User: The target is the Tox-REase-5 domain-containing protein from Myxococcaceae, and the binder is a nanobody.
Target sequence: MLEAKGQGYARFFEGLDPKEWFRHSGAKGLVDQARRQSEKVRGLGFSIRWHVAEQQAADAIEKLLMRNRIKGIEVVCTPAL
Starting nanobody sequence: QVKLEESGGGSVQAGGSLRLSCAASGHTYSDYTMGWFRQVPGKEREGVARIYTELSVIWYADSVRDRFTISQDNAKNTVYLQMNSLKLEDTAIYYCTLEKGFNLGDPDENGVWGQGTQVTVSS

Modelled complex:
């Protein structure tokens, strides 16, 4: 029931950069989806909120979106229960 | 081939709580997104909550934010939707969904949908 803590960030990132395996797979999908969501709210005066359980993962995802010039998505750290 | 086993629906008075569960089997995706859409008769389906399970990236519709919480089991084959402070407006059929990859937005045609679970909120 409760989600296990702590390990998601390290599988996907080193520092704030995506690991090689993730860069060519899930990270690309994440950016593509973020762009699609950003475009849907463009000019509507609100942003889409993504909740991420681990602060380091949230920071890394936020940097990834910034590098790809994605706007309109607010990344918020919301610790898992 | 992919199967979604839904449970947890029912009737409750306004202000009450319900917990939906959805167990997925029959897929081998390295990363995927699960969550719920709901449909009030006569209206279009709307997203409720989605989770990209590998990184626990979560999205909620504005109408349920701070009242509903999506979570996942450590085995990552089951997601739960805890619905608190239920309102009459939450009455709907809730459909569990699963899609390969990252998709916190609109459903795509390749996603898998459950049979739906009725949630009824009464005063």
């Amino acid at each position: 029931m409760l989600e296990a803590k702590g390990q998601g960030y390290a599988r996907f990132f080193e520092g704030l950069d995506p690991k090689e395996w993730f860069r060519h797979s899930g990270a690309k999908g994440l950016v593509d989806q973020a762009r699609r969501q950003s475009e849907k709210v463009r000019g509507l005066g609100f942003s889409i909120r993504w909740h991420v359980a681990e602060q380091q993962a949230a920071d890394a995802i936020e940097k990834l979106l910034m590098r790809n010039r994605i706007k309109g998505i607010e990344v918020v750290c919301t610790p898992a229960l | 081939q992919v199967k979604l086993e839904e449970s947890g629906g029912g009737s409750v008075q306004a202000g009450g709580s319900l917990r939906l569960s959805c167990a997925a089997s029959g897929h081998t995706y390295s990363d995927y997104t699960m969550g719920w859409f709901r449909q009030v008769p006569g209206k279009e389906r709307e997203g409720v909550a989605r989770i990209y399970t590998e990184l626990s990236v979560i999205w909620y519709a504005d109408s349920v934010r701070d009242r509903f919480t999506i979570s996942q089991d450590n085995a990552k084959n089951t997601v739960y939707l805890q619905m608190n402070s239920l309102k009459l407006e939450d009455t709907a059929i809730y459909y569990c969904t699963l899609e390969k990859g990252f998709n916190l937005g609109d459903p795509d045609e390749n996603g898998v949908w459950g049979q739906g679970t009725q949630v009824t909120v009464s005063s």
Every structure and every binding effect discussed here is computed by a model, not measured in a laboratory. Trial 1 is E54W, in CDR2, counting residues straight along the chain. What does this mutation do?

Advisor: It is predicted to be very damaging, so the starting design remains the running best. The binder's E54 forms a salt bridge with the target's R11 and rests against F12, both on a helix. With W54, the model finds no dependable placement for the nanobody. Tryptophan is large and carries no negative charge, so the likely cost is the loss of a partner for R11, perhaps with crowding as well.

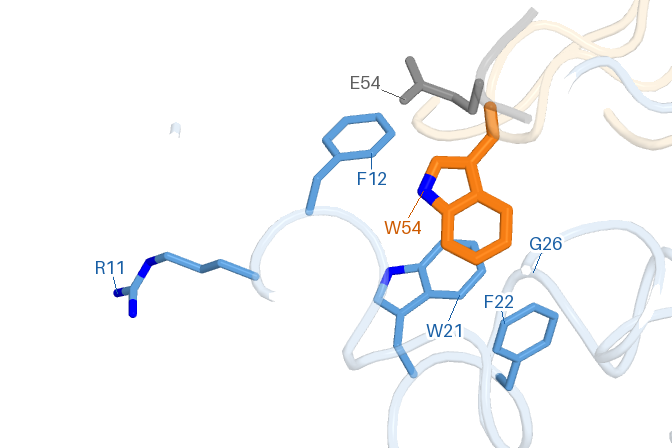
Close-up of E54W, with the old side chain in gray, the new one in orange and target residues R11, F12, W21, F22 and G26 in blue. Throughout, dashed lines are the polar contacts of just the one model drawn; the discussion ignores those that don't recur across predictions.

User: Trial 2 is I58N, also in CDR2. It replaces a greasy side chain with a polar one of moderate size. How does it fare?

Advisor: The modelled interaction gets much weaker, and the mutation is dropped. I58 pairs with the target's H51, on a strand, through a hydrogen bond between the two backbones. Once N58 is in place, the predicted complex loses its defined arrangement. Asparagine still has a backbone that could pair in the same way, so the listed contacts don't explain the size of the loss.

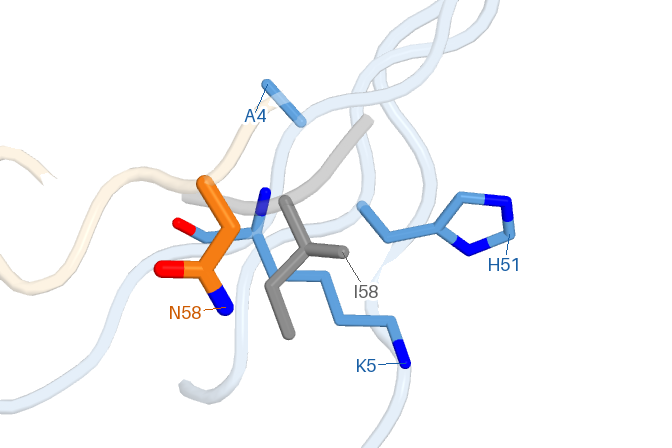
Close-up of I58N, with target residues A4, K5 and H51.

User: Trial 3 is V57P, one position earlier in CDR2. What happens when valine becomes proline?

Advisor: This one is predicted to be highly harmful, and V57 stays. The valine sits against W50 and V52 on a target strand, a greasy side chain on a largely greasy surface. With P57, no trustworthy binding arrangement comes out of the model. Proline is also nonpolar, so polarity is not the issue; its rigid ring may instead disturb the backbone beside the pairing at position 58.

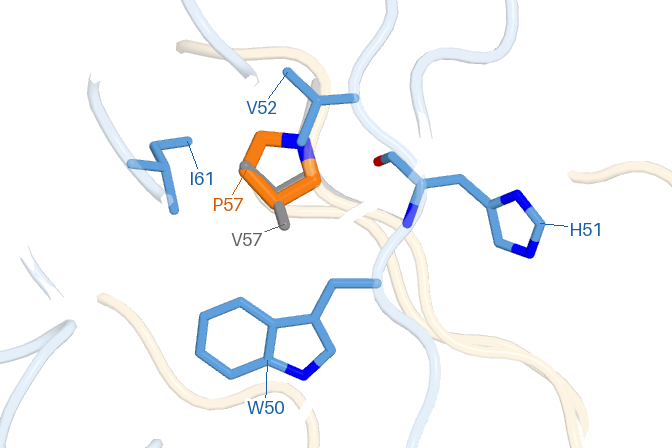
Close-up of V57P, the variant laid onto the earlier design's pose, with target residues W50, H51, V52 and I61.

User: Trial 4 moves to CDR3 with L104N. The two side chains are similar in size, but leucine is greasy and asparagine polar. Does that matter?

Advisor: By the prediction, a great deal: the modelled interaction gets far weaker and L104 is kept. In the running best, L104 lies against the target's W50, while its backbone hydrogen-bonds to Q37 on a helix. With N104, the model cannot place the binder with any confidence. A polar side chain is probably a poor match for the broad, greasy face of W50.

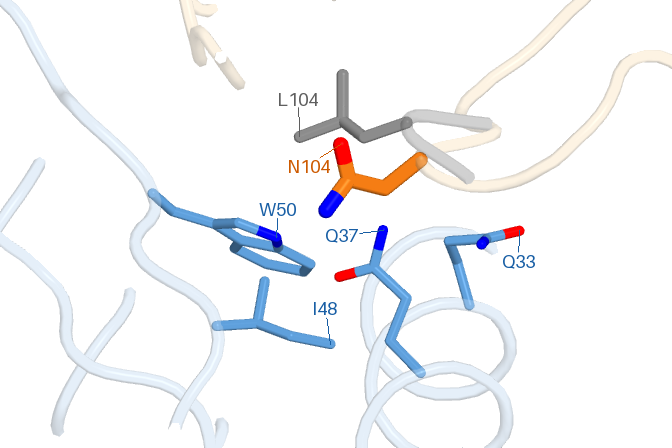
Close-up of L104N, the variant laid onto the earlier design's pose, with target residues Q33, Q37, I48 and W50.

User: Trial 5 makes two mutations together: S30D in CDR1 and I58R in CDR2. One adds a negative charge, the other a long, positively charged side chain. What is the result?

Advisor: The pair is predicted to be advantageous, and both mutations are carried forward into a new running best. R58 keeps the backbone pairing with H51 that I58 had. Its side chain also lies along H51 and hydrogen-bonds to the backbone of T78, in a target loop. Position 30 has no steady target contact before or after. The new contacts therefore all belong to R58, whose length and polarity plausibly help it reach T78, but the two mutations were not tested apart and the credit stays unassigned.

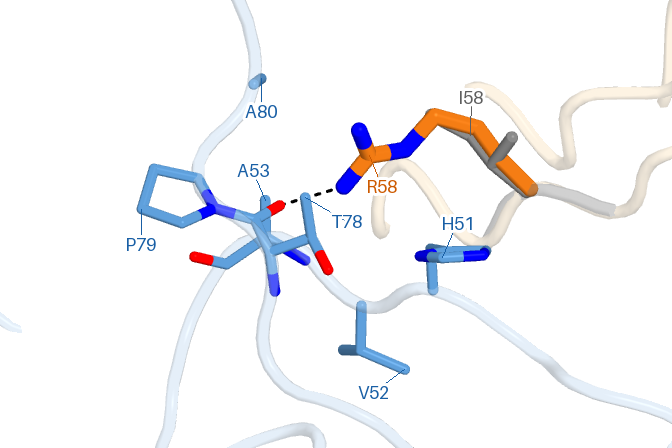
Close-up of I58R, with target residues H51, V52, A53, T78, P79 and A80.

User: Trial 6 is S56D in CDR2, on that new running best. A small polar residue becomes a negatively charged one. Is it helpful or harmful?

Advisor: It is predicted to be helpful, and D56 joins the running best. S56 makes only light contact with H51, V52, A53 and A80. D56 pairs backbone to backbone with A53, in a target loop, and sits more firmly against it. Elsewhere, the binder's D106 gains a salt bridge with the target's R36. The model doesn't show D56 using its charge on a target residue, so why aspartate does better than serine remains open.

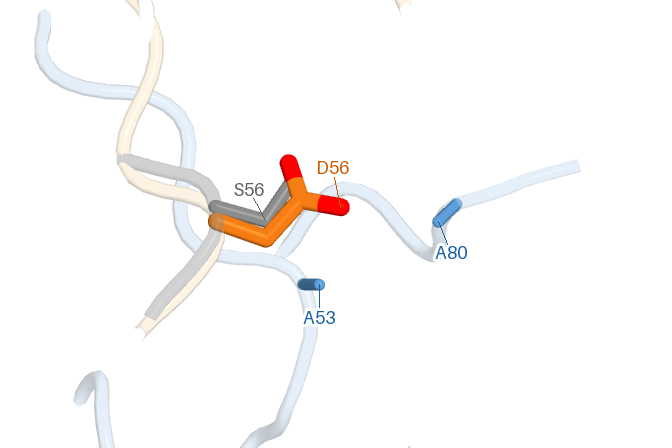
Close-up of S56D, with target residues A53 and A80.

User: Trial 7 is N103S in CDR3, which shortens a polar side chain. What does the model make of it?

Advisor: It sees a severe loss, and N103 is retained. That is more than the contacts would suggest. In the starting design N103 hydrogen-bonds to the target's Q33, but in the running best it merely brushes that residue. With S103, the docked arrangement is no longer reliable. Serine is smaller and reaches less far, yet so slight a contact can't account for so large an effect.

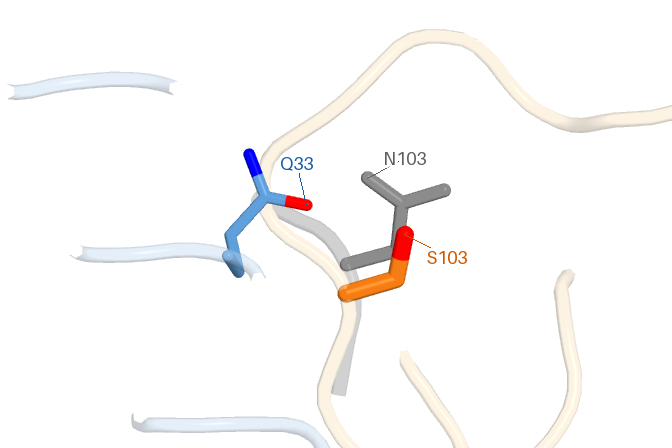
Close-up of N103S, the variant laid onto the earlier design's pose, with target residue Q33.

User: Trial 8 changes two CDR3 residues at once, F102S and L104D. Both swap a greasy side chain for a polar or charged one. How does the pair do?

Advisor: Together they are predicted to be severely damaging, and neither is kept. F102 nestles among the target's G29, L30, Q33 and W50, and L104 also lies against W50. With S102 and D104, the model loses its grip on how the two proteins fit together. The double change probably removes much of the greasy contact around W50. The trial can't divide the blame, though L104N alone already carried a heavy predicted cost.

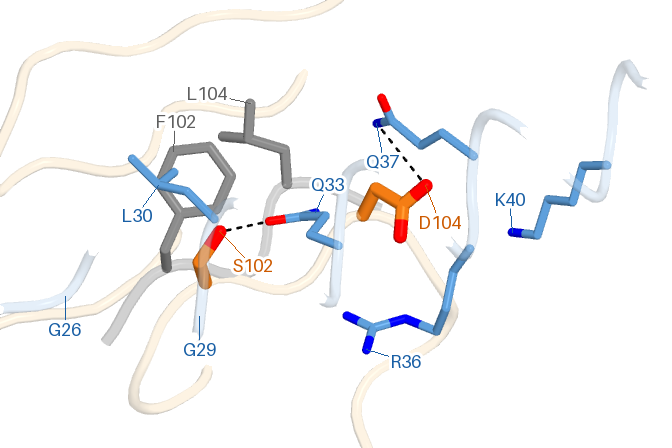
Close-up of F102S and L104D, with target residues G26, G29, L30, Q33, R36, Q37 and K40.

User: Trial 9 is G105E, again in CDR3. Glycine has no side chain, while glutamate brings a flexible, negatively charged one. Does the target have a use for it?

Advisor: It appears so: the modelled interaction gets stronger, and E105 enters the running best. G105 only grazes Q33 and Q37 on the target helix. E105 forms a salt bridge with K40 and a hydrogen bond to Q37, while its backbone hydrogen-bonds to Q33. The likely reason is charge, since this stretch of helix offers the positive K40 to a side chain long enough to reach it.

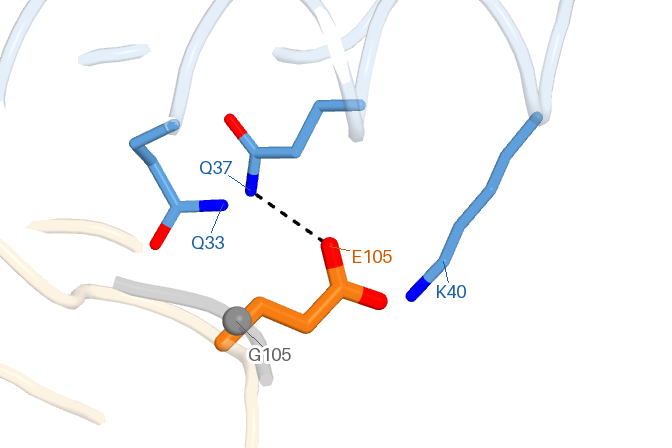
Close-up of G105E, with target residues Q33, Q37 and K40.

User: Trial 10 is W59Y, at the end of CDR2. It exchanges one aromatic residue for a smaller one with a hydroxyl group. Is that tolerated?

Advisor: Not quite: the modelled interaction gets weaker, though the binder still has a defined placement. W59 remains in the running best. The tryptophan rests against the target's W50, whereas Y59 contacts the neighboring strand residue I48 instead. Tyrosine offers a smaller aromatic surface, which may be why the contact with W50 is given up.

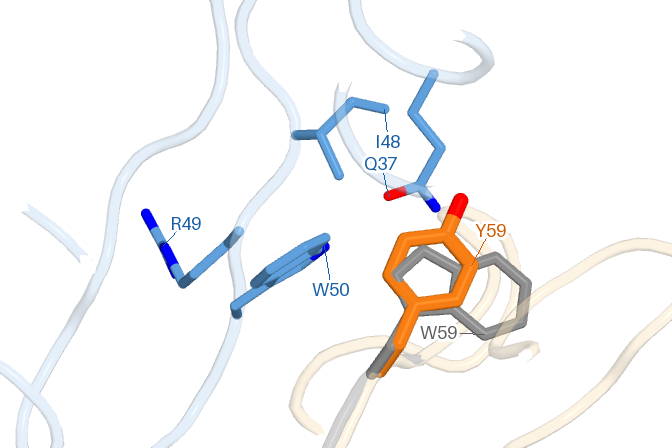
Close-up of W59Y, with target residues Q37, I48, R49 and W50.

User: Trial 11 returns to position 104 with L104H. Histidine is polar but has a flat ring. Could it replace leucine against W50?

Advisor: The prediction says no, by a wide margin, and L104 stays. In the running best, L104 touches both Q33 and W50, and its backbone hydrogen-bonds to Q33. With H104, the model offers no convincing complex. As with asparagine here, the likely problem is polarity where a greasy side chain is wanted; the ring doesn't make up for it.

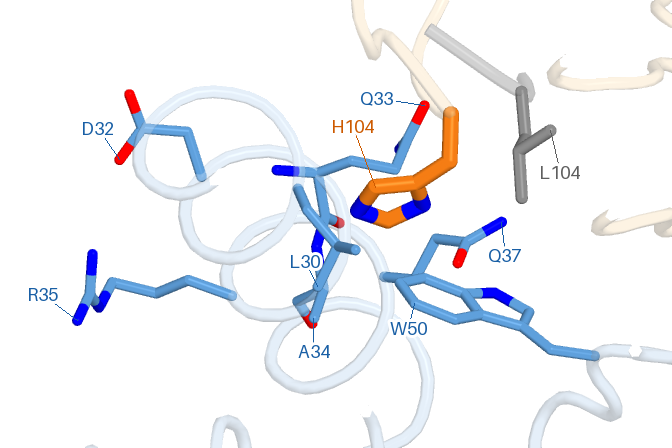
Close-up of L104H, the variant laid onto the earlier design's pose, with target residues L30, D32, Q33, A34, R35, Q37 and W50.

User: Trial 12 is L55A in CDR2. The side chain stays nonpolar but becomes much smaller. What follows?

Advisor: The mutation is predicted to be very harmful, so L55 is kept. L55 fills space against two target phenylalanines, F12 and F13. With A55, the predicted binding mode falls apart. Alanine is greasy too, so the shortfall is probably one of size: it leaves much less surface to cover the two aromatic rings.

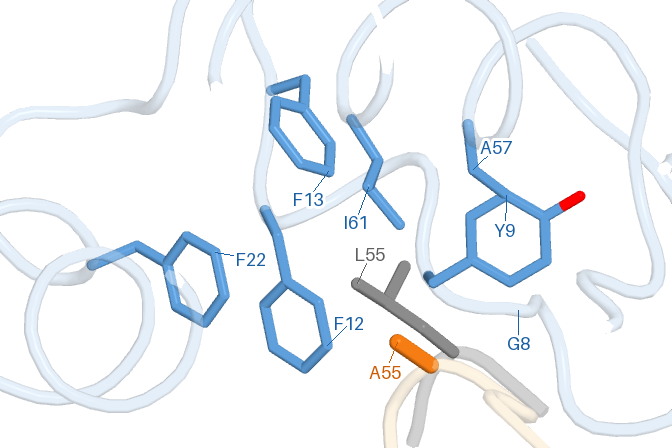
Close-up of L55A, with target residues G8, Y9, F12, F13, F22, A57 and I61.

User: Trial 13 combines R58S with E105G. The second restores the starting design's glycine, and the first puts a small polar residue at position 58. What is the outcome?

Advisor: The modelled interaction weakens drastically, and both R58 and E105 stay. R58 has its contacts with H51 and T78, while E105 has the salt bridge with K40 and the hydrogen bonds to Q37 and Q33. With S58 and G105, the model can't commit to a complex. Two charged side chains disappear at once, which plausibly removes anchors at both places, but this trial can't say which loss weighs more.

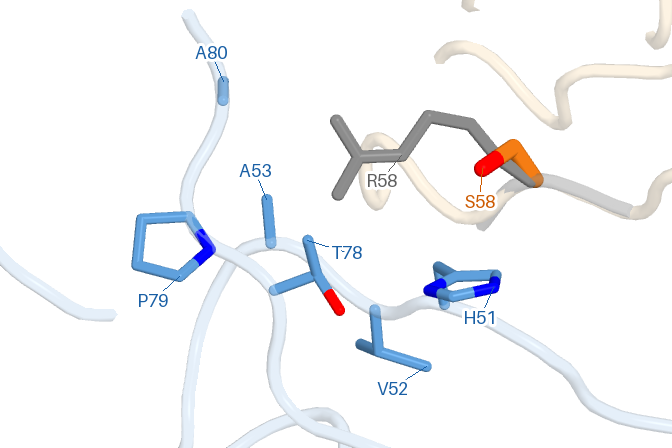
Close-up of R58S, the variant laid onto the earlier design's pose, with target residues H51, V52, A53, T78, P79 and A80.

User: Trial 14 pairs two mutations already seen singly, W59Y and N103S. What do they do together?

Advisor: They are predicted to be badly damaging, and the running best keeps W59 and N103. W59 sits against W50, and N103 lightly touches Q33 and R36. With both changed, no believable arrangement remains. N103S alone gave a similarly large loss and W59Y a more moderate one, so the serine may account for much of this result. The slight contacts of N103 still don't say why.

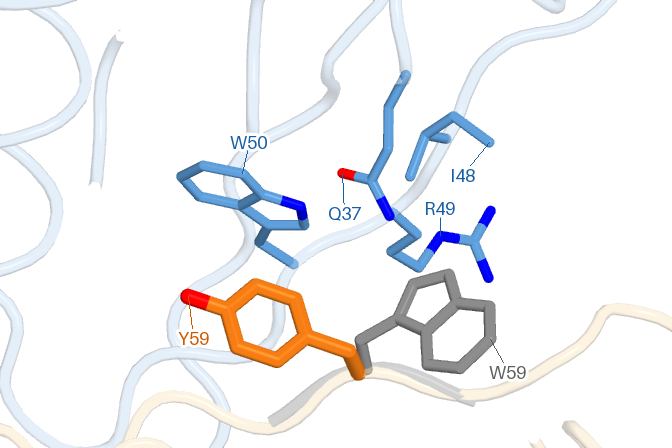
Close-up of W59Y, the variant laid onto the earlier design's pose, with target residues Q37, I48, R49 and W50.

User: Trial 15 is R58A, which cuts the arginine down to a methyl group. How much does the design depend on that side chain?

Advisor: Heavily, according to the model: the mutation is predicted to be highly damaging, and R58 stays. The arginine's contact with H51 and its hydrogen bond to the T78 backbone are gone, and so is the backbone pairing with H51. A58 just skims R49 and H51, and the whole binder shifts on the target. Alanine is too short and nonpolar to replace what the arginine side chain does, which probably explains part of the loss.

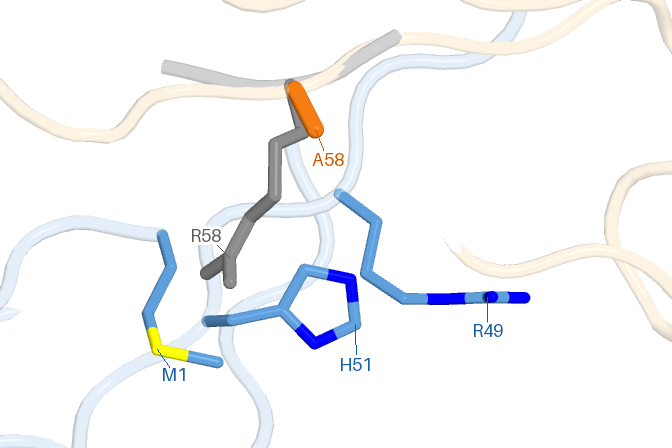
Close-up of R58A, the old binder laid onto the new pose, with target residues M1, R49 and H51.

User: Trial 16 is F102Y in CDR3, which keeps the aromatic ring and adds a hydroxyl. Is so small a change harmless?

Advisor: It is not predicted to be; the modelled interaction becomes far weaker, and F102 is retained. The phenylalanine is surrounded by G29, L30, Q33 and W50 of the target. With Y102, the model has no firm answer for how the binder sits. The ring is still there, so the added polar group may be unwelcome in this mostly greasy spot.

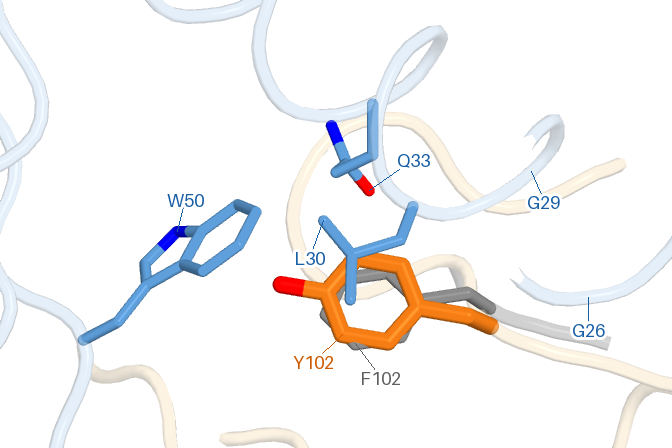
Close-up of F102Y, the variant laid onto the earlier design's pose, with target residues G26, G29, L30, Q33 and W50.

User: Trial 17 is L55F in CDR2. Alanine was smaller than leucine there; phenylalanine is larger and aromatic. Does the extra bulk help?

Advisor: No, it is predicted to be strongly harmful, and L55 stays. Leucine's contacts are with F12 and F13. With F55, the model again fails to settle on a binding arrangement. Since alanine fails here as well, the pocket seems to favor leucine's intermediate size, with phenylalanine probably too bulky.

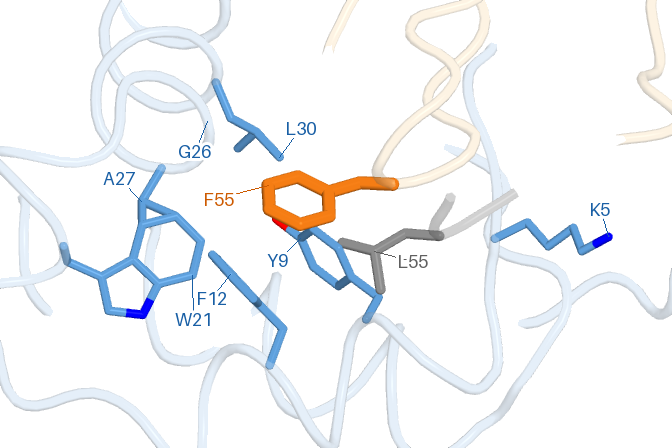
Close-up of L55F, with target residues K5, Y9, F12, W21, G26, A27 and L30.

User: Which design is the overall best, and how does it compare with the start?

Advisor: The best is the running best from trial 9, which carries S30D, S56D, I58R and G105E. Its modelled interaction is far stronger than that of the starting design, and its predicted interface is confident. In this final model D30 also forms a salt bridge with the target's R11, a contact not seen when S30D came in.
Final nanobody sequence: QVKLEESGGGSVQAGGSLRLSCAASGHTYDDYTMGWFRQVPGKEREGVARIYTELDVRWYADSVRDRFTISQDNAKNTVYLQMNSLKLEDTAIYYCTLEKGFNLEDPDENGVWGQGTQVTVSS

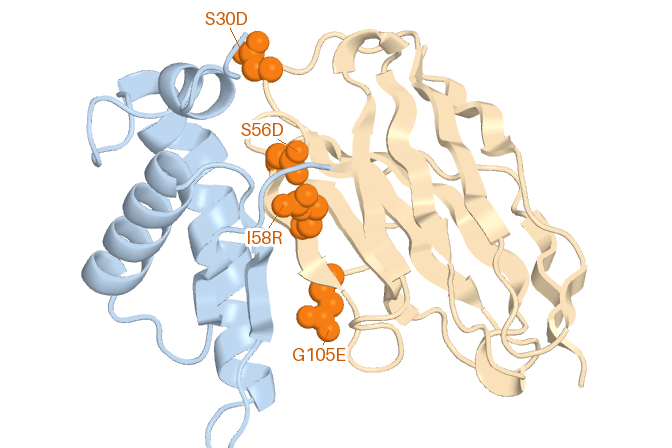
The whole final complex, with the target in pale blue, the binder in pale orange and the side chains that differ from the start as orange spheres.

User: What, then, does this target want from a binder?

Advisor: The predictions favor a greasy core with charged contacts around it. In CDR3, F102 and L104 cover W50 and the nearby helix. Position 104 needs a greasy side chain, as asparagine and histidine each fail there. Position 102 favors plain phenylalanine, as even tyrosine is costly. In CDR2, L55 faces F12 and F13 and should be neither trimmed to alanine nor enlarged to phenylalanine. V57 should not become proline, and W59 is preferred to tyrosine against W50.

Around that core, charge should be matched to the target. Negative side chains suit its positive residues: E54 pairs with R11, E105 with K40, and D106 with R36 and K40. D30 also meets R11, though its own benefit was never isolated. At position 58, a long arginine that reaches the T78 backbone is favored; alanine fails there, as does asparagine in the starting design. Aspartate is favored at position 56, where it pairs with A53 through its backbone.

N103 is best left alone, even though its contacts don't show why. What to avoid, above all, is putting polar groups against W50, removing the charges that meet R11 and K40, or changing the size of the side chain facing F12 and F13.